# Editing a nanobody against an XRE-family helix-turn-helix domain

The target was the XRE-family helix-turn-helix domain of a DNA-binding transcriptional regulator from Bacteroidales.

Target sequence: MEFRIKEILKERGITALTLAKGIEMTQANLSNIMTGKTKPSLDTLEKIASALNVPITDLFERSKQNTITCPKCGTALEIKEKESYNVDEDPLTK

Starting nanobody, numbered sequentially along the chain: QVQLQESGGGLVQPGGSLRLSCAASGFTFDYSNDSWVRQAPGEGREWVSDINRSGTMKFYADSVKGRFTIARDNVKNTLYLLMDSLKSDDTAVYYCARQERLDPDDPFDYIEHWGQGTQVTVSS

Folding the sequences together gives this model.
Amino acid sequence: MEFRIKEILKERGITALTLAKGIEMTQANLSNIMTGKTKPSLDTLEKIASALNVPITDLFERSKQNTITCPKCGTALEIKEKESYNVDEDPLTK
Amino acid sequence: QVQLQESGGGLVQPGGSLRLSCAASGFTFDYSNDSWVRQAPGEGREWVSDINRSGTMKFYADSVKGRFTIARDNVKNTLYLLMDSLKSDDTAVYYCARQERLDPDDPFDYIEHWGQGTQVTVSS
């Protein structure tokens, strides 16, 4: 089974090096997981999903973040993604 | 090519605060990760923090979590590192780096651009 890690890295604009640093994994080990040479544990997949800020299910299939089902009517509703965090408010004035 | 210039280093007392800046100039790829890396005398380079292009994902080494904050301003094309609760072990030359993706479909196909470094010394 191939994981959607590569697609998520592209969407989030981060390198494999950054992900590897964030989960304390070598780039070689991460590359082996992404190419299917190594089968990761569930714990490893949880670390990857957490670092990428996605549900673990997104590693296997496309996220359904753009729609939800209305609990009263059952109609699919579109969810807009949160605006990217802007750091203009950092402590430049300190 | 991108040119990176750190500033804001200096001498501070233990427990003090310092803000580092890294100004990028020249051509930039807005789809890059930015990093702070430090090197103490006689030691190898130690990764400190990374931030993605949009600033929505930030990563820290365990040695600096809770004390350092990474930020970027994409309008000014500037990377920041806010350092609080500084300790003598934080004494190092601090470098900024920018990882520019060469192929948007290959997260391993990137080049790194490095600044010249700024000295941070924590001593009473």

All structures and binding effects here were computed, not measured, so read them as predictions.

## The CDR3 and CDR1 loops

Trial 1 made D105N in the binder's CDR3. The starting design had no reliable placement on the target, so D105 had no assignable contacts. The edit was predicted to be neutral. Removing the charge left the placement unresolved, and the starting design remained the running best.

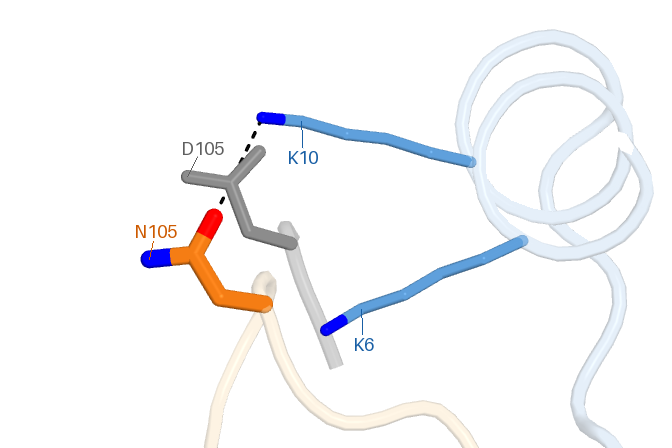
D105N with target K6 and K10, showing the old side chain in gray, the new one in orange and target residues in blue. Each close-up shows one of several predicted models, with close polar atoms joined by dashes; the discussion ignores those that don't recur across predictions.

Trial 2 exchanged a rigid CDR3 proline, also without known partners, for a more flexible serine. P107S was expected to leave affinity about the same. No definite binding mode emerged, and the edit was dropped.

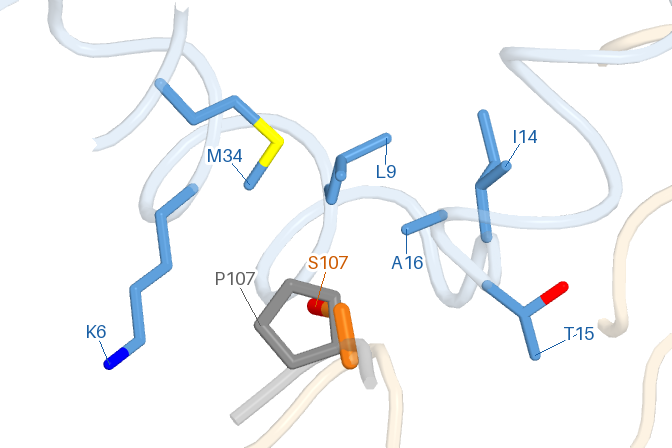
P107S with target K6, L9, I14, T15, A16 and M34.

Trial 3, S32D, added a negative charge to CDR1 in place of a serine whose contacts were undefined. Neither gain nor loss was predicted. The complex stayed uncertain, and serine was retained.

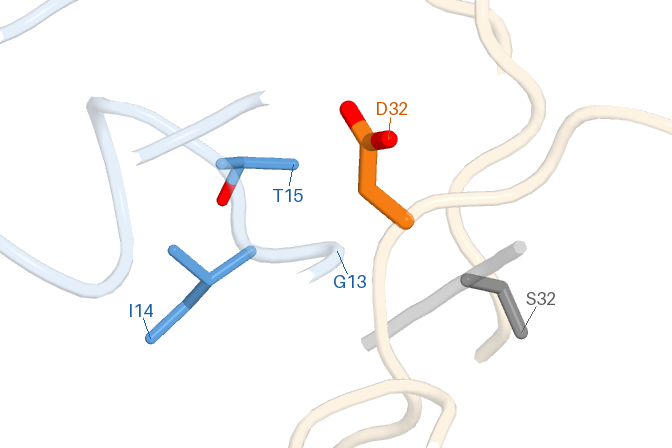
S32D with target G13, I14 and T15.

Trial 4 returned to CDR3 with D105E, keeping the charge but lengthening the side chain. It too was predicted to be neutral and was set aside. With no credible interface before or after, these ties said little about what the positions would tolerate in a bound nanobody.

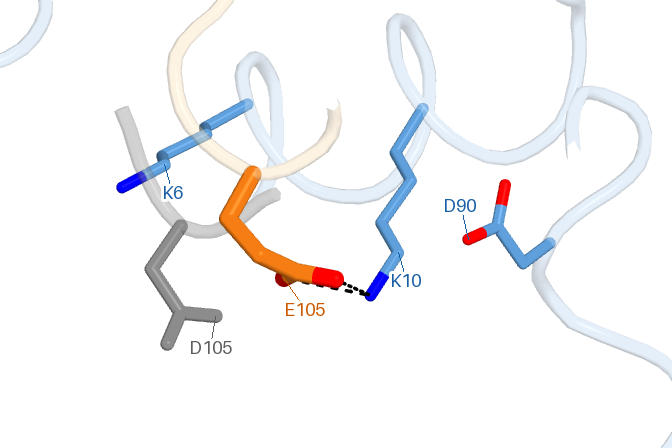
D105E with target K6, K10 and D90.

## The base of CDR2 and the flanks of CDR3

Trial 5 made D50S, removing a CDR2 carboxylate that had no established partner. The edit was predicted to impair binding and was discarded. Neither design could be placed reliably, so contacts offered no explanation.

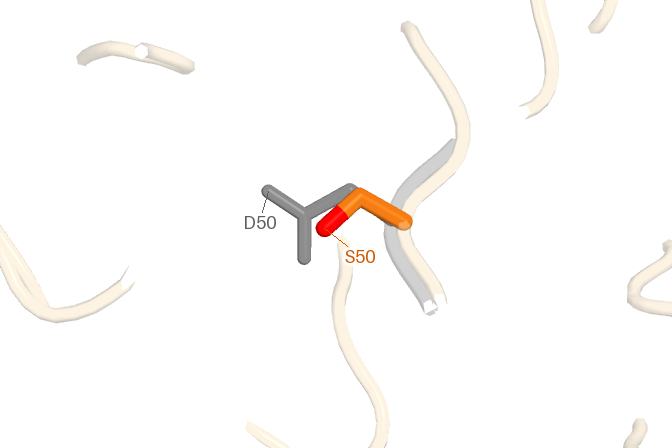
D50S with the two binders superimposed and no target residue near enough to draw.

Trial 6, R101L, replaced a CDR3 arginine of undetermined contacts with leucine. This was expected to enhance affinity, and the variant became the running best. The nanobody now adopted a defined pose, although L101 only grazed target T15. The benefit may therefore have come from removing a long, charged side chain that fitted poorly, more than from anything leucine added.

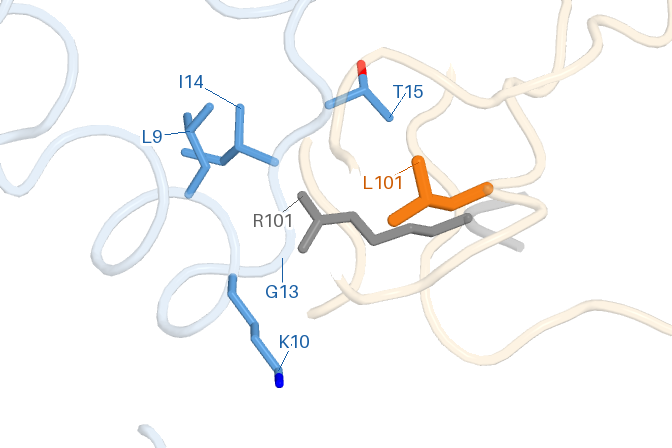
R101L with target L9, K10, G13, I14 and T15.

Trial 7 repeated D50S on the new running best, where D50 lay against target T18, hydrogen-bonded to it and formed a salt bridge with target K21. The result was again a predicted loss, and aspartate stayed. The variant had no dependable pose, plausibly because a short, neutral serine could not sustain those polar contacts.

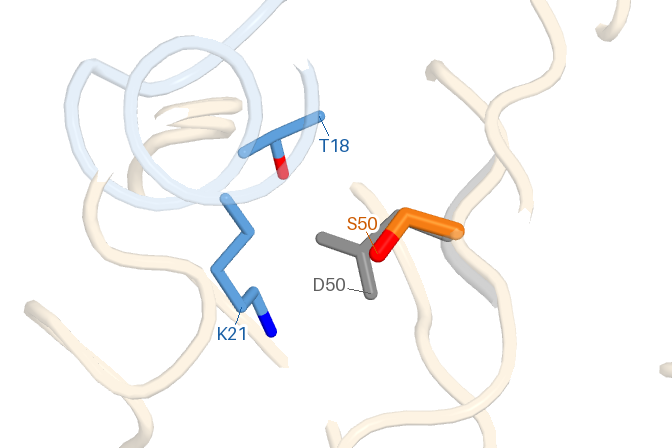
D50S with the two designs superimposed beside target T18 and K21.

Trial 8 made N52D in CDR2, where asparagine hydrogen-bonded to the backbone of target R12. The edit was predicted to be deleterious and was not kept. The placement again became uncertain. Aspartate resembles asparagine in shape but lacks its hydrogen-bond donor, which the target backbone may have required.

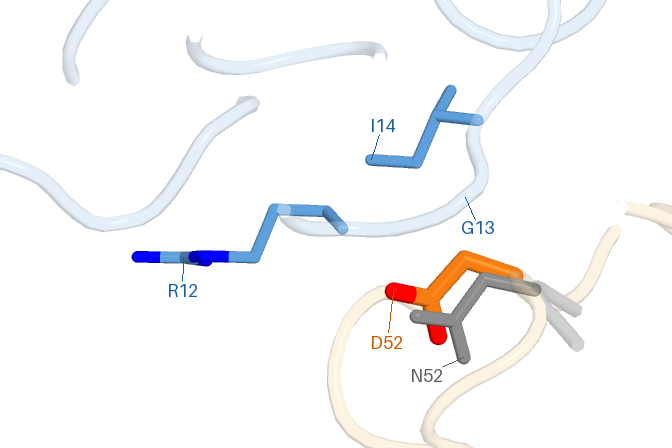
N52D with target R12, G13 and I14.

Trial 9, E112L, changed a CDR3 glutamate that only brushed target L17. A large predicted gain made this the running best, now carrying R101L and E112L. The new leucine packed against target L17, and a nonpolar partner probably suited that side chain better than a carboxylate did. Meanwhile target K21 lost its hydrogen bond from binder S35 and its salt bridge with binder D50, suggesting that neither was essential.

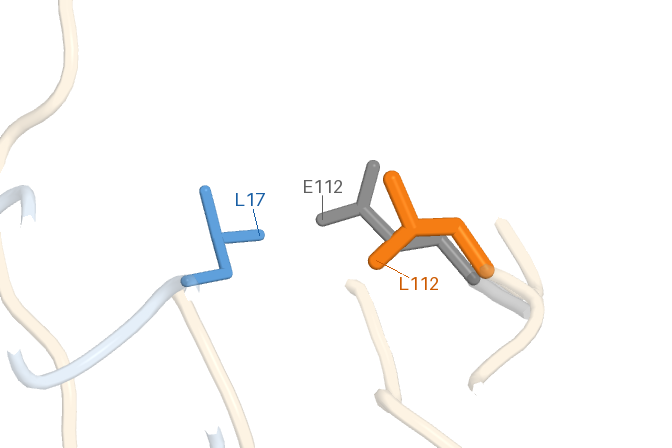
E112L with target L17.

## CDR2 and CDR1 around the target's loop

Trial 10 made S54D at a CDR2 serine with no persistent target contact. The variant was superior by the score and became the running best, adding S54D to the two leucines. The aspartate found no lasting partner either, so the contacts did not explain the gain.

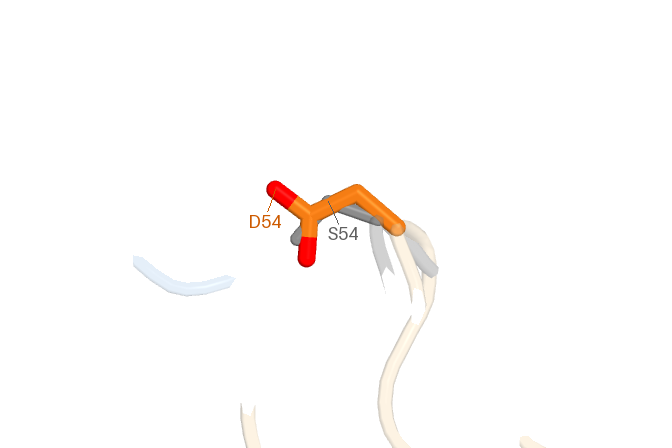
S54D, with no target residue near enough to draw.

Trial 11, N52Y, put an aromatic ring in place of the amide bonded to the backbone of target R12. It was expected to reduce affinity sharply and was rejected. No trustworthy pose remained. Tyrosine was probably too bulky for such a close approach and, like aspartate, could not reproduce the amide's bond.

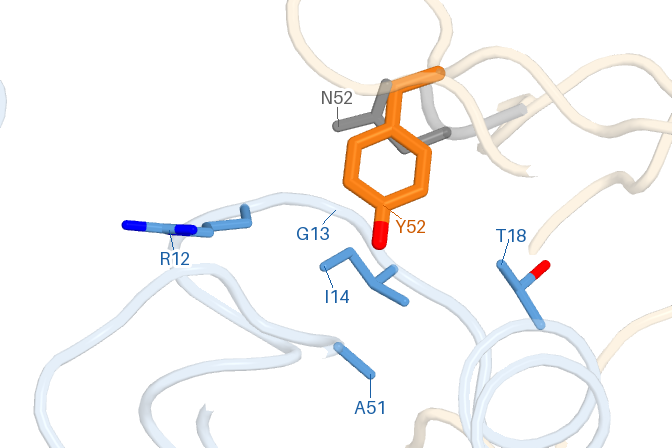
N52Y with target R12, G13, I14, T18 and A51.

Trial 12 made N33R in CDR1. The asparagine hydrogen-bonded to the backbone of target G13 and T15 and to the side chains of T15 and T18, while nestling against I14 and both threonines. A large loss was predicted, leaving the running best unchanged. The variant could not be placed with confidence. Arginine can donate hydrogen bonds, but it was likely too long for a network built around a compact amide.

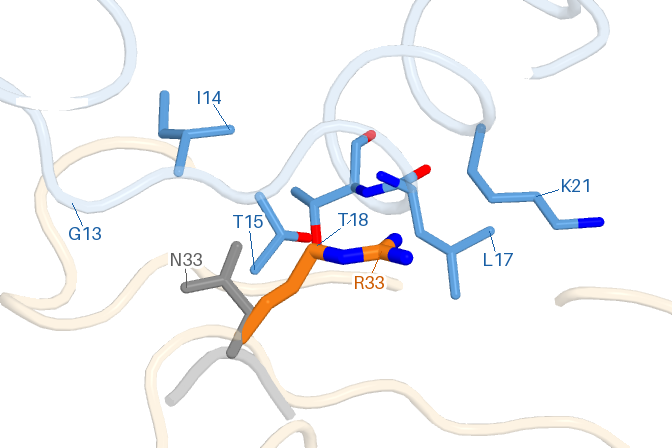
N33R with the two designs superimposed beside target G13, I14, T15, L17, T18 and K21.

## CDR3 against the target's helices

Trial 13, Q99L, altered a CDR3 glutamine that hydrogen-bonded to target T15 and T18 and rested against L17. The edit was predicted to be strongly deleterious and was dropped. The binding mode became unclear. Leucine might have suited target L17, but it offered nothing to the threonine hydroxyls, which probably mattered more here.

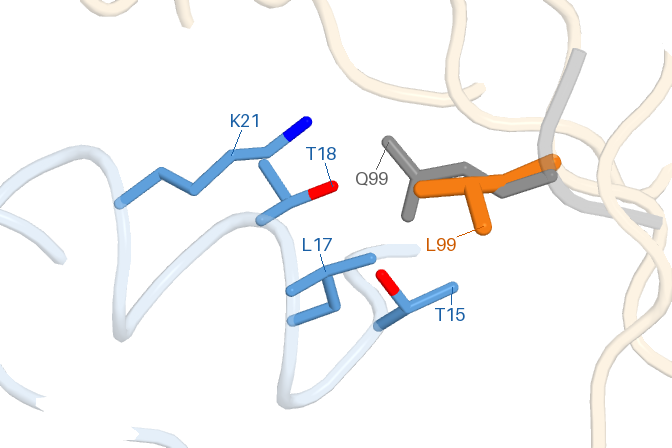
Q99L with target T15, L17, T18 and K21.

Trial 14 made Y110V, replacing a tyrosine that lay against target L17 and Q27 and hydrogen-bonded to Q27. The variant was inferior by the score, so tyrosine stayed. Valine touched target T15 instead, and binder Y31 gained a contact with target G13. These apparently did not make up for the ring's reach and its hydroxyl.

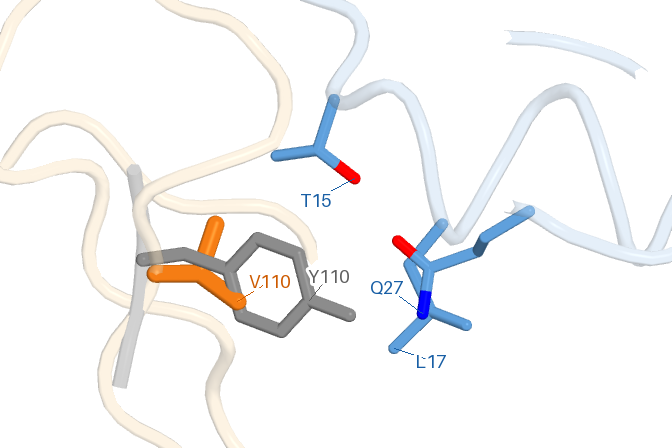
Y110V with target T15, L17 and Q27.

Trial 15, F108D, changed a phenylalanine seated among target A16, Q27, L30, S31 and M34. It was predicted to impair binding severely and was not carried forward. Aspartate hydrogen-bonded to target Q27 and S31, binder Y31 met target G13, and binder D50 regained its salt bridge with target K21, while the backbone of binder D105 lost its bond to target K6. The likely cost was leaving a largely nonpolar patch without its aromatic cover, which the new polar bonds could not repay.

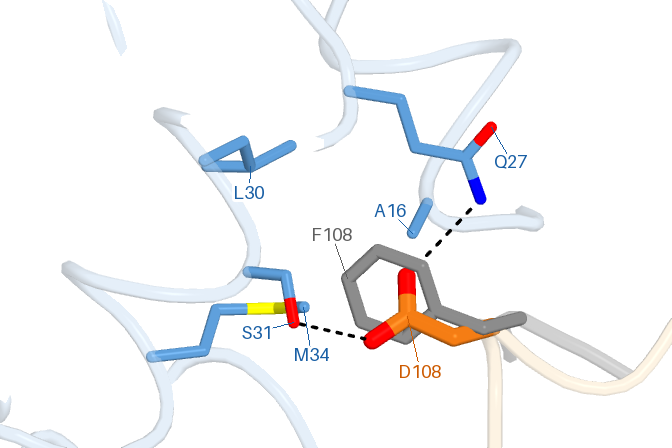
F108D with target A16, Q27, L30, S31 and M34.

## The target backbone from R12 to T15

Trial 16 made N33V, substituting a small nonpolar residue for the CDR1 asparagine bonded to target G13, T15 and T18. Affinity was expected to fall greatly, and the running best stood. Valine kept only the packing against target I14. Binder L101 settled against target T15, but binder R53 lost both its packing and its backbone bond with target G13. Together with N33R, this suggested that the position needed compactness and hydrogen bonding at once.

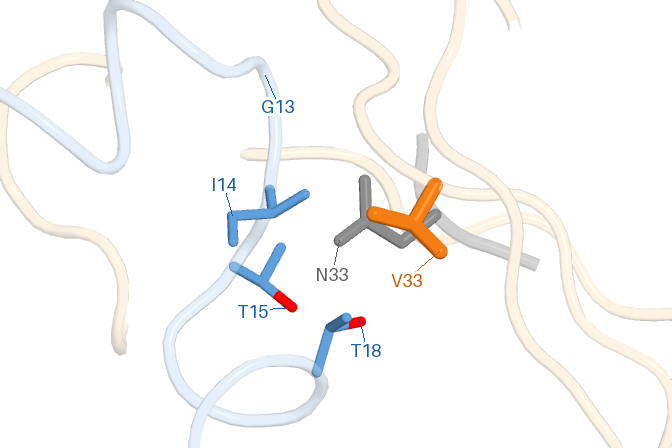
N33V with target G13, I14, T15 and T18.

Trial 17 retried N52D, now alongside E112L and S54D, with the asparagine still bonded to the backbone of target R12. It was again predicted to be deleterious and was discarded. Aspartate merely skimmed target I14. Although binder L101 gained packing against target T15, binder N33 lost its packing against target I14, and binder R53 lost its backbone bond to target G13. Removing the donor seemed to loosen neighboring contacts along the target's loop.

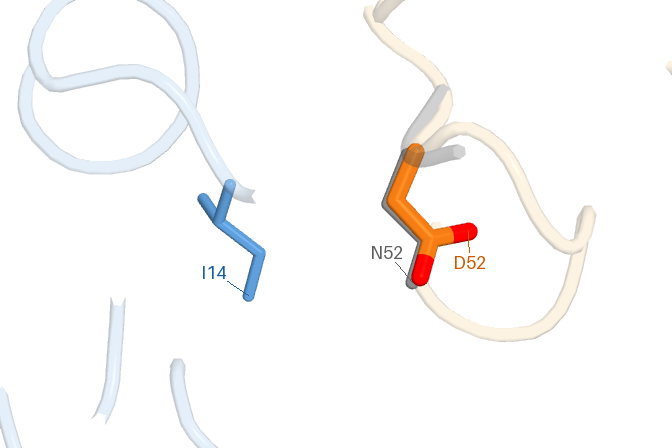
N52D with the two binders superimposed beside target I14.

## The interface as a whole

The best design combined R101L, E112L and S54D. It was predicted to bind far better than the starting nanobody, and its interface was modeled with confidence.

Final sequence: QVQLQESGGGLVQPGGSLRLSCAASGFTFDYSNDSWVRQAPGEGREWVSDINRDGTMKFYADSVKGRFTIARDNVKNTLYLLMDSLKSDDTAVYYCARQELLDPDDPFDYILHWGQGTQVTVSS

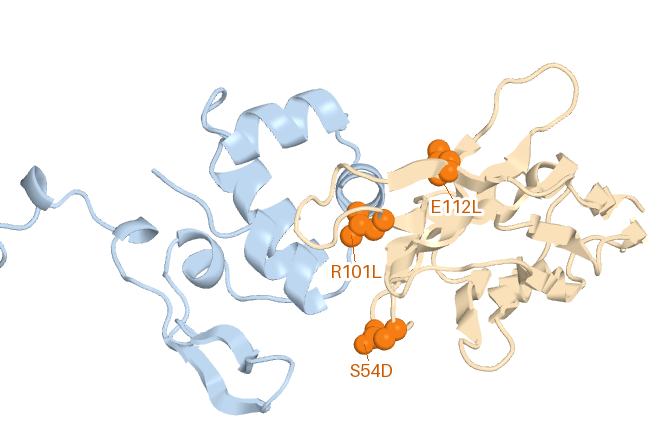
The final complex, with the target in pale blue, the binder in pale orange and the side chains from S54D, R101L and E112L as orange spheres.

The predictions favored a binder that met the target's R12–T18 stretch with well-fitted polar groups: asparagine at binder positions 33 and 52, glutamine at 99 and aspartate at 50. Beside that network they favored nonpolar and aromatic packing, with binder F108 covering the patch around target L30 and M34, Y110 spanning target L17 and Q27, and L112 against target L17. Leucine was preferred to arginine at 101 and aspartate to serine at 54, though direct contacts explained little of either preference.

Other binder residues supported the final model. W47, M57 and F59 supplied packing but were never edited. D105 formed a salt bridge with target K10, and P107 lay against target K6, L9, T15 and A16, but both were varied only before a pose emerged, so their requirements remained open.

The predictions disfavored bulky replacements at binder positions 33 and 52, nonpolar ones at 33 and 99, negative charge at 52 and 108, and smaller side chains at 50 and 110. Overall, they favored preserving hydrogen bonds to the target's backbone and threonines while adding hydrophobic surface where it met a nonpolar partner.